Q: The target is a bacterial DNA-binding transcriptional regulator of the MarR family: MPTPPPARDPLTPVEERFMRSLTRLLAVLPRKLDADLVRSTGISATDYFVLVHVSEAPEQRMRMSDLAAGAAMSMSGISRVIDRLQKAGLVRRDRSPDDGRGWDAVLTDVGLQELREAWVVHLASARTHIFDHVGELDLDAVADMFQRMADS

The starting design is a 71-residue minibinder: SRRELLVEVVKEFLENSQIALPDVMEDHKEIVDRFLDKVNSGEGPTDDELEQAVEVMQKQLPFAVKFILLV

Predicted starting complex, target first:
């Protein structure tokens, strides 16, 4: 444990409120966005995550183990998601070309079309739950502040 | 207290994640359910239960952020 820094003043009530509000936003916002996706498209947040990443991969094809790692999910978890998407016709499974025992998820044409429609919903949801609430805030200044915090 | 605040933050995160990310959260069901049962009953979690719940939150926070950013 490093030497303790000099004592500093406790957070003010406004600073405490800021910290609590930030952490609550991170906890709650994904649920709000997922609810809009599910209601409008039938696609969950996890479904959307997988479809986006497969769509951006070369040949719209991605190893299931890479999807699992990116989503912090077990192989059984990713398999359940891919089963659901395959049943809906949005992806198919294929053998990995470099590994005869591994499986890739491959985006179908229907999956790409559904993803494009879901993206519109997700963008609108972000406007509703985030950007409609920013009022007159200078977003460049806020983004600069976040960047300084992240780089400090 | 700081511990009480942490418990509240973790509780809210895990509850919302169970709804928003059920496929992800299924892998952690036993840990999460035990933590939430202890918090909701008023008994409160042990230090080990809180530590395990925090670990789940830490593992899942990057996904939640990534999902928000896929606009």

Where do they meet?

A: The binder's first helix lies along the target's Arg20, Arg24, Ala27 and Arg31, and its second reaches Met73, Ser74 and Arg84. Its third helix and tail cover a hydrophobic patch that includes the target's Leu33, Tyr48 and Phe49. All structures and binding effects discussed here are computed, not measured.

Q: The first round pairs L21M with V24F. What happens?

A: The pair performs about like the starting design in silico and is not kept. Met21, in a binder loop, meets the target's Pro30, while Phe24, in helix 2, adds target Ala72 to the existing Met73 contact. These additions bring no net predicted gain.

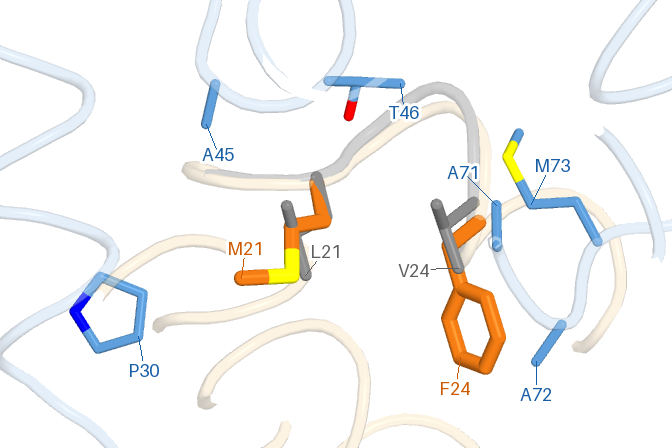
L21M and V24F near Pro30, Ala72 and Met73, with old side chains gray, new ones orange and target residues blue. The close-ups each come from a single predicted structure, whose polar contacts are dashed; the text counts only contacts that most of the models share.

Q: What about A20K with V71N?

A: That design is expected to be a far weaker binder, and it cannot be placed reliably on the target. Binder Ala20 ordinarily sits against target Arg31 and Asp34, and binder Val71 against target His122 and Leu123. Lysine may crowd or repel the arginine, and asparagine may be too polar, but their effects cannot be separated.

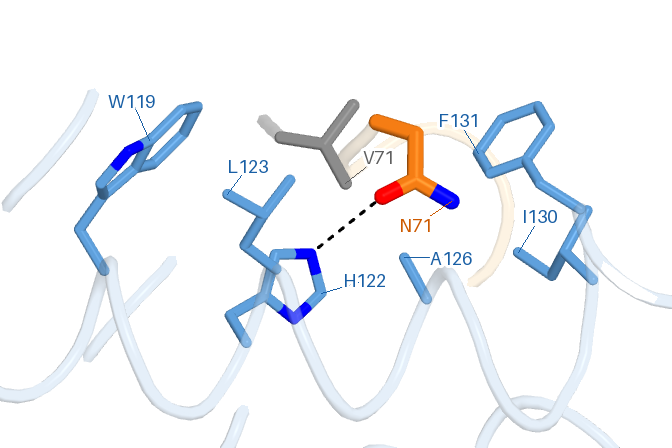
V71N beside target Trp119, His122 and Leu123.

Q: And D23M?

A: It underperforms in silico, with no dependable bound structure. Asp23, in the binder's second helix, forms a salt bridge with target Arg84. Losing that probably costs more than is gained by removing a negative charge near target Asp47.

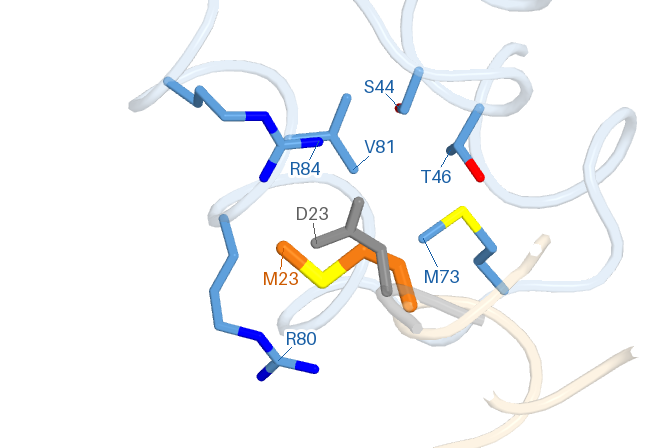
D23M near target Arg80, Val81 and Arg84.

Q: How does L21F fare?

A: It outperforms the starting design in silico and becomes the best design so far. The binder's Leu21 only grazes target Ala45 and Thr46, whereas phenylalanine rests against Pro30 and Ala45. The broad ring may span this nonpolar gap better than leucine or the methionine tried earlier.

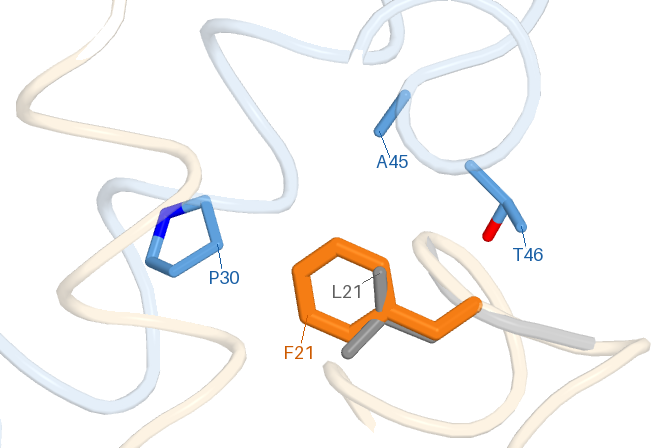
L21F with target Pro30, Ala45 and Thr46.

Q: What do F13V and A20M do on that background?

A: Together they underperform badly in silico, leaving the binder's placement uncertain. In helix 1, valine shrinks the side chain that covers target Ala27, while methionine adds bulk by target Arg31 and Asp34. Both larger replacements for binder Ala20 accompany large losses, suggesting limited room, though neither comes alone.

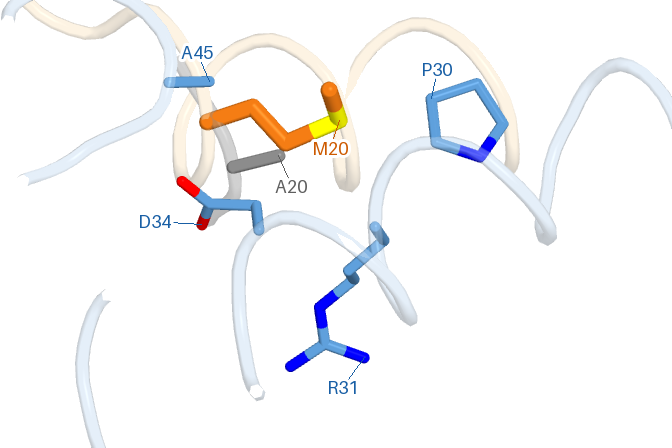
A20M beside target Pro30, Arg31 and Asp34.

Q: What about N16D plus D27Y?

A: A much weaker binder is expected, with no trustworthy docked arrangement. Binder Asn16 hydrogen-bonds to target Arg31, and binder Asp27 to both the side chain and backbone of target Ser74. A bulky tyrosine probably cannot reproduce that compact arrangement, although the new charge at position 16 could also be responsible.

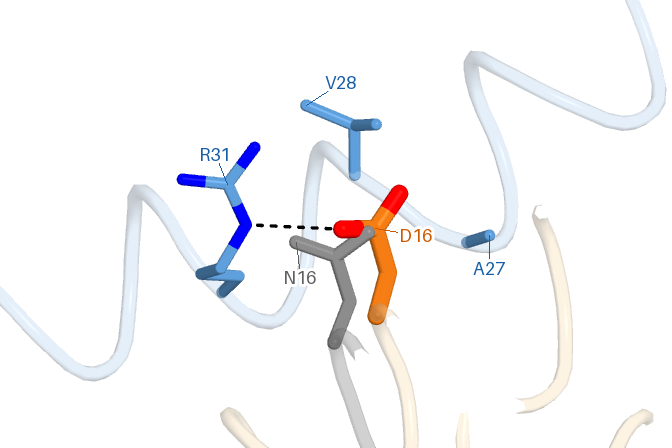
N16D near target Ala27, Val28 and Arg31.

Q: And L5F with E12D?

A: This pair is expected to make a stronger binder, and both helix 1 mutations carry forward. Binder Phe5 lies against target Arg20 as leucine did, perhaps benefiting from an aromatic face beside the positive charge. The shorter Asp12 keeps the salt bridge to target Arg24 and touches Ala27 instead of Val28. Either mutation could supply the gain.

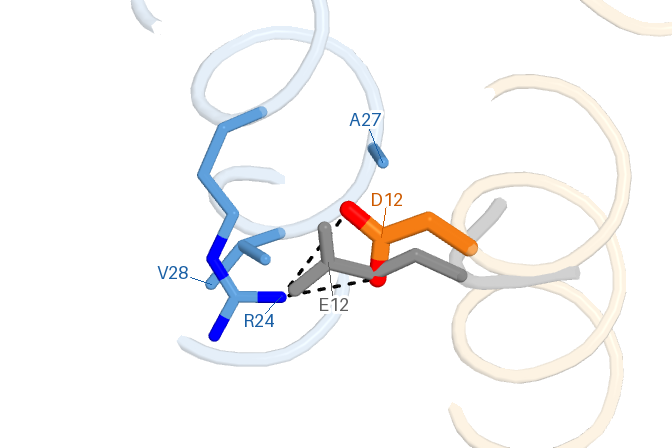
E12D with target Arg24, Ala27 and Val28.

Q: What comes of S17M and I19K?

A: They underperform the best design so far in silico. Binder position 17 has no consistent target contact before or after. Binder Ile19 leans on target Arg31, and lysine keeps that contact but brings two positive charges together, a plausible cause of the loss.

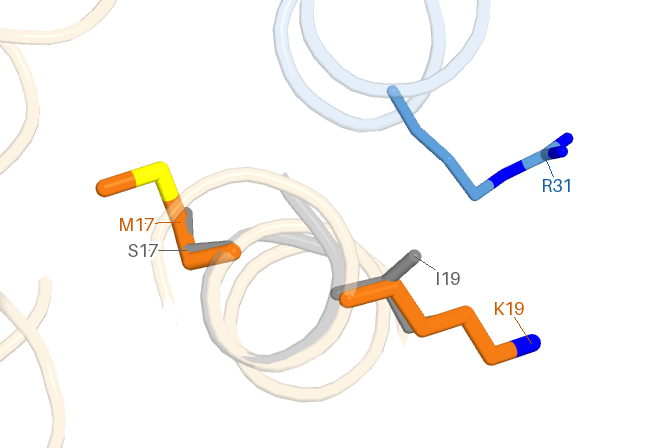
I19K and S17M, with target Arg31.

Q: Does K66I change anything?

A: Predicted binding stays about level, so lysine remains. Both side chains reach from the binder's third helix to target Phe49, suggesting that this contact needs a stretch of hydrocarbon more than a positive charge.

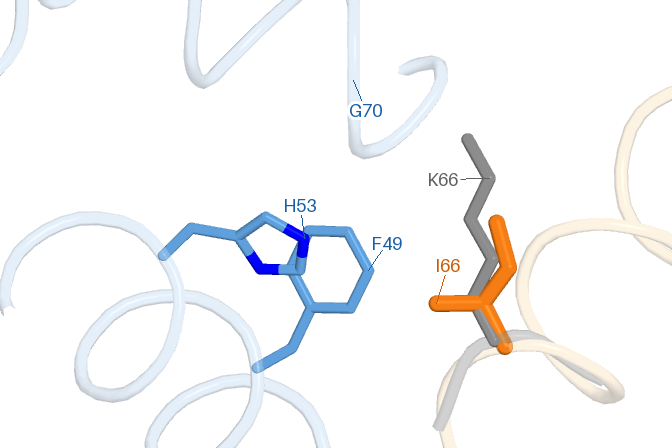
K66I near target Phe49 and His53.

Q: How about L70I?

A: It is expected to be a weaker binder. Leu70, in the binder's tail, nestles among target Tyr48, Phe49, Val52 and His53. Isoleucine loses His53, and binder Phe63 loses target Ala71. Despite a new backbone hydrogen bond to target His122, a side chain that branches nearer the backbone seems to fit less well.

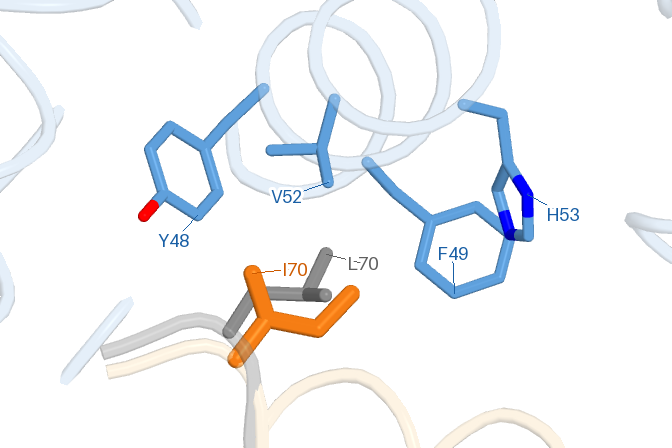
L70I among target Tyr48, Phe49, Val52 and His53.

Q: What does Q60V do?

A: It outperforms in silico and joins the best design so far. Gln60, in the binder's third helix, only brushes target Ala71 and Ala72, and valine makes no lasting contact with the target. The contacts do not explain this gain.

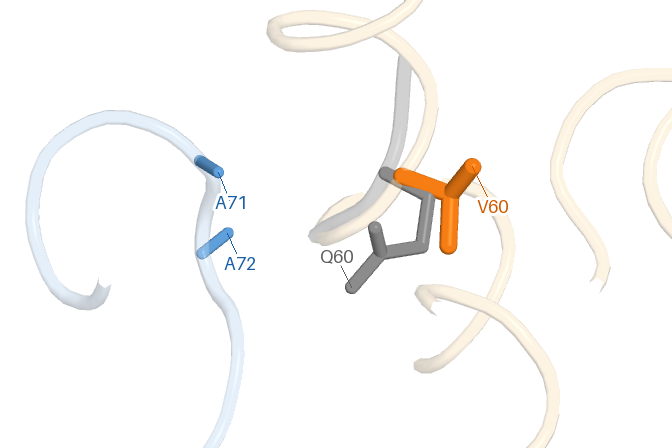
Q60V near target Ala71 and Ala72.

Q: And V71I?

A: The design performs much the same in silico, and valine stays. At the binder's last position, isoleucine retains target Leu123 and adds His122, without evident benefit from the extra carbon.

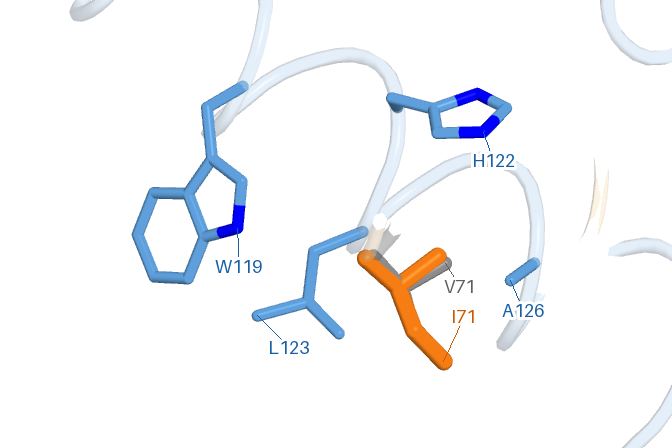
V71I beside target His122 and Leu123.

Q: What happens with N16S and I19V?

A: They underperform by a wide margin in silico. Binder Ser16 hydrogen-bonds to the backbone of target Ala27, replacing asparagine's bond to Arg31. Binder Val19 still touches that arginine, but binder Asp12 loses its packing against target Arg24 and Ala27. Shortening both side chains may change how helix 1 sits.

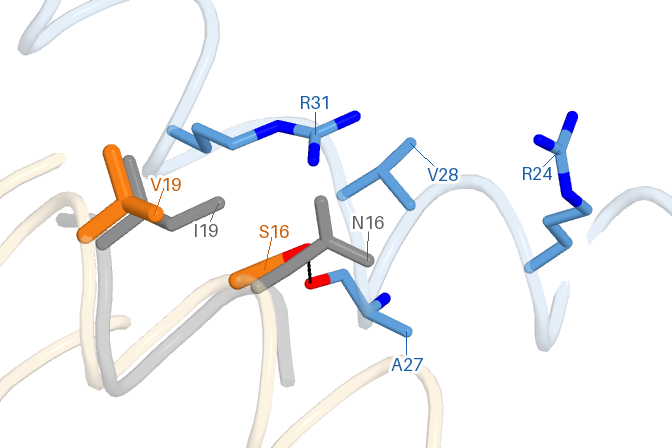
N16S and I19V with target Ala27, Val28 and Arg31.

Q: What about S17M alone?

A: It is expected to bind about as well as the best design so far and is not adopted. Unlike serine, the binder's methionine reaches target Pro30, but binder Phe67 loses that same contact and binder Asp12 loses target Ala27. This neutral result points toward I19K as the liability in the earlier pair, although the background now differs.

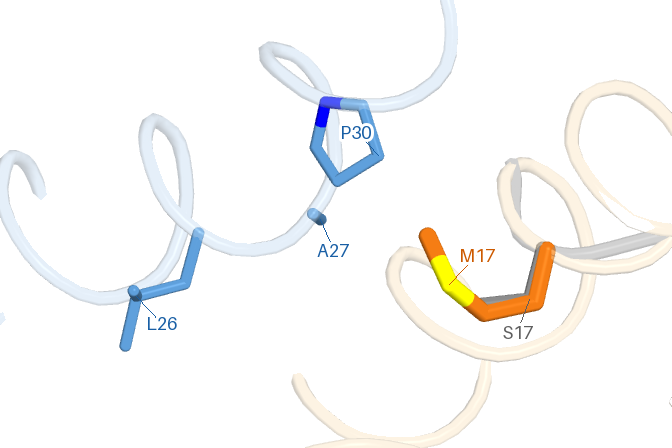
S17M near target Leu26, Ala27 and Pro30.

Q: And S17M together with V65L?

A: The combination outperforms in silico, and both mutations are kept. Binder Met17 again meets target Pro30, while Leu65 in helix 3 just skims target Leu26, where valine had no regular contact. Since S17M alone is neutral, V65L appears to make the difference, by itself or in cooperation with the methionine. So faint a contact hardly explains why.

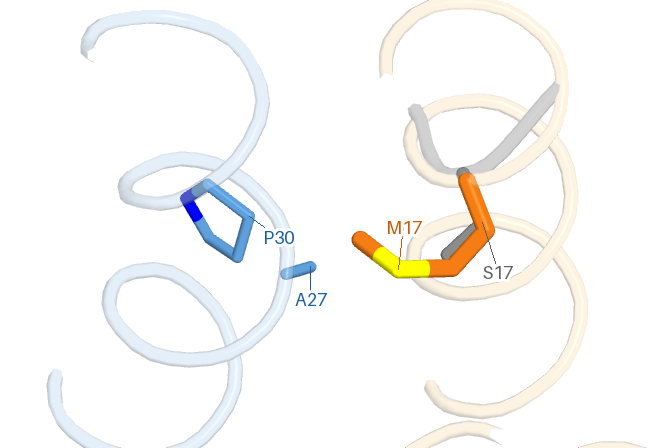
S17M beside target Ala27 and Pro30.

Q: How does V71M compare?

A: It roughly ties in silico, so valine is retained. Methionine extends from the binder's end to target Ala126 as well as Leu123. As with isoleucine, a larger nonpolar side chain seems tolerated but unrewarded.

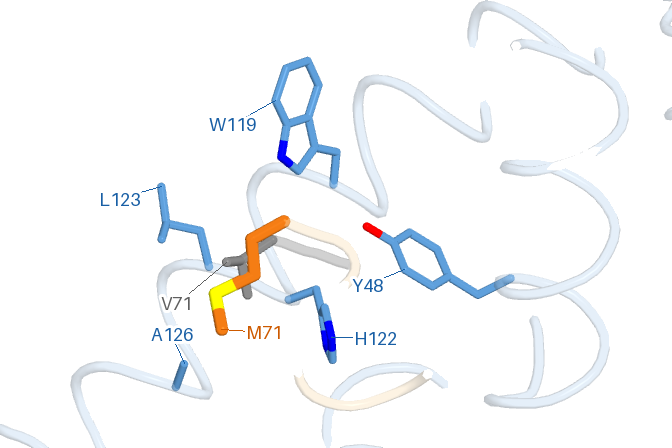
V71M with target Leu123 and Ala126.

Q: What is the effect of F63D?

A: The result is expected to be a far weaker binder. Phe63, in the binder's third helix, presses against target Phe49 and Ala71, which aspartate scarcely reaches. Contacts along helix 1 shift too. Replacing the ring with a short, charged group probably sacrifices hydrophobic burial and leaves a charge on an unsuitable surface.

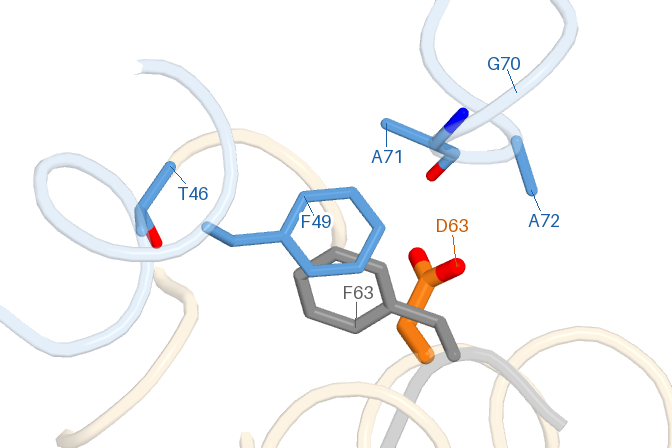
F63D near target Phe49, Ala71 and Ala72.

Q: What about F21Q with F67L?

A: This round underperforms severely in silico. Binder Phe67 contacts target Leu33, Leu37, Ala45, Tyr48 and His122; leucine keeps only Ala45 and the backbone hydrogen bond to His122. Binder Gln21 gives up target Pro30 and Ala45, and binder Ile68 loses target Pro30 and Leu33. The two rings likely fill adjoining parts of one hydrophobic pocket, though their individual shares are unknown.

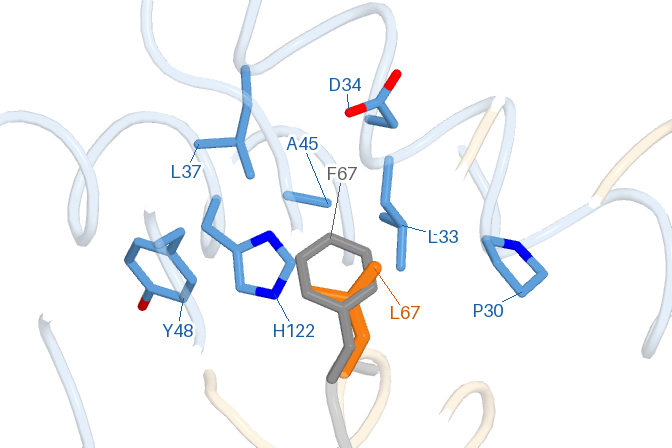
F67L among target Leu33, Leu37, Ala45, Tyr48 and His122.

Q: And D12E with K66E?

A: A weaker binder is expected, so neither is kept. Binder Glu12 preserves the salt bridge to target Arg24 and regains Val28, while binder Glu66 keeps target Phe49 and adds a hydrogen bond to His53. However, binder Asn16 no longer rests on target Ala27 and Val28, and binder Ala20 loses target Pro30. That rearrangement may offset the additions, but the contacts do not settle which mutation is responsible.

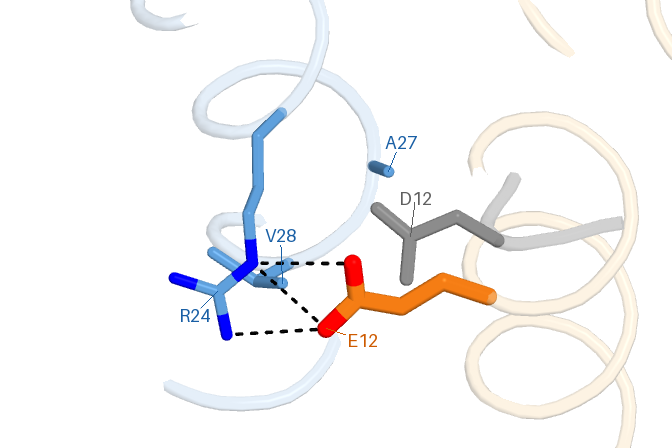
D12E beside target Arg24, Ala27 and Val28.

Q: Which design is best overall?

A: The one carrying L5F, E12D, S17M, L21F, Q60V and V65L: SRREFLVEVVKDFLENMQIAFPDVMEDHKEIVDRFLDKVNSGEGPTDDELEQAVEVMQKVLPFALKFILLV

It is expected to be a far stronger binder than the starting design, and its interface is predicted with confidence.

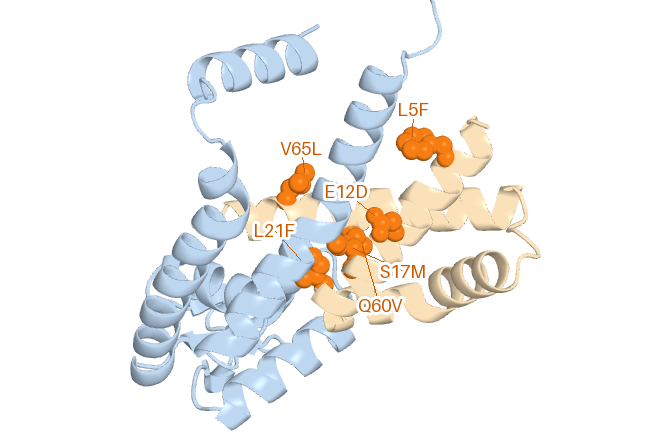
The final complex, with the target pale blue, the binder pale orange and the mutated side chains as orange spheres.

Q: What does this target want from a binder?

A: The predictions favor a well-filled hydrophobic center: binder Phe21 against target Pro30 and Ala45, binder Phe63 against target Phe49 and Ala71, and binder Phe67 among target Leu33, Leu37 and Tyr48. Leucine is preferred to isoleucine at binder position 70, whereas 71 accepts valine, isoleucine or methionine, and 66 accepts lysine or isoleucine.

Around that center, they favor partners for the target's arginines: binder Phe5 and Asp12, tested together, for Arg20 and Arg24, binder Asn16 for Arg31, and binder Asp23 for Arg84. Binder Asp27 supplies hydrogen bonds to target Ser74. The binder's Val60, and Leu65 alongside Met17, are also favored, for unclear reasons.

They argue against trading binder Phe63 for an acid or removing the charge at 23. With less certainty, because the mutations come in pairs, they also discourage bulk at 20, a positive charge at 19, replacing Asn16 or Asp27, and giving up the rings at 13, 21 and 67.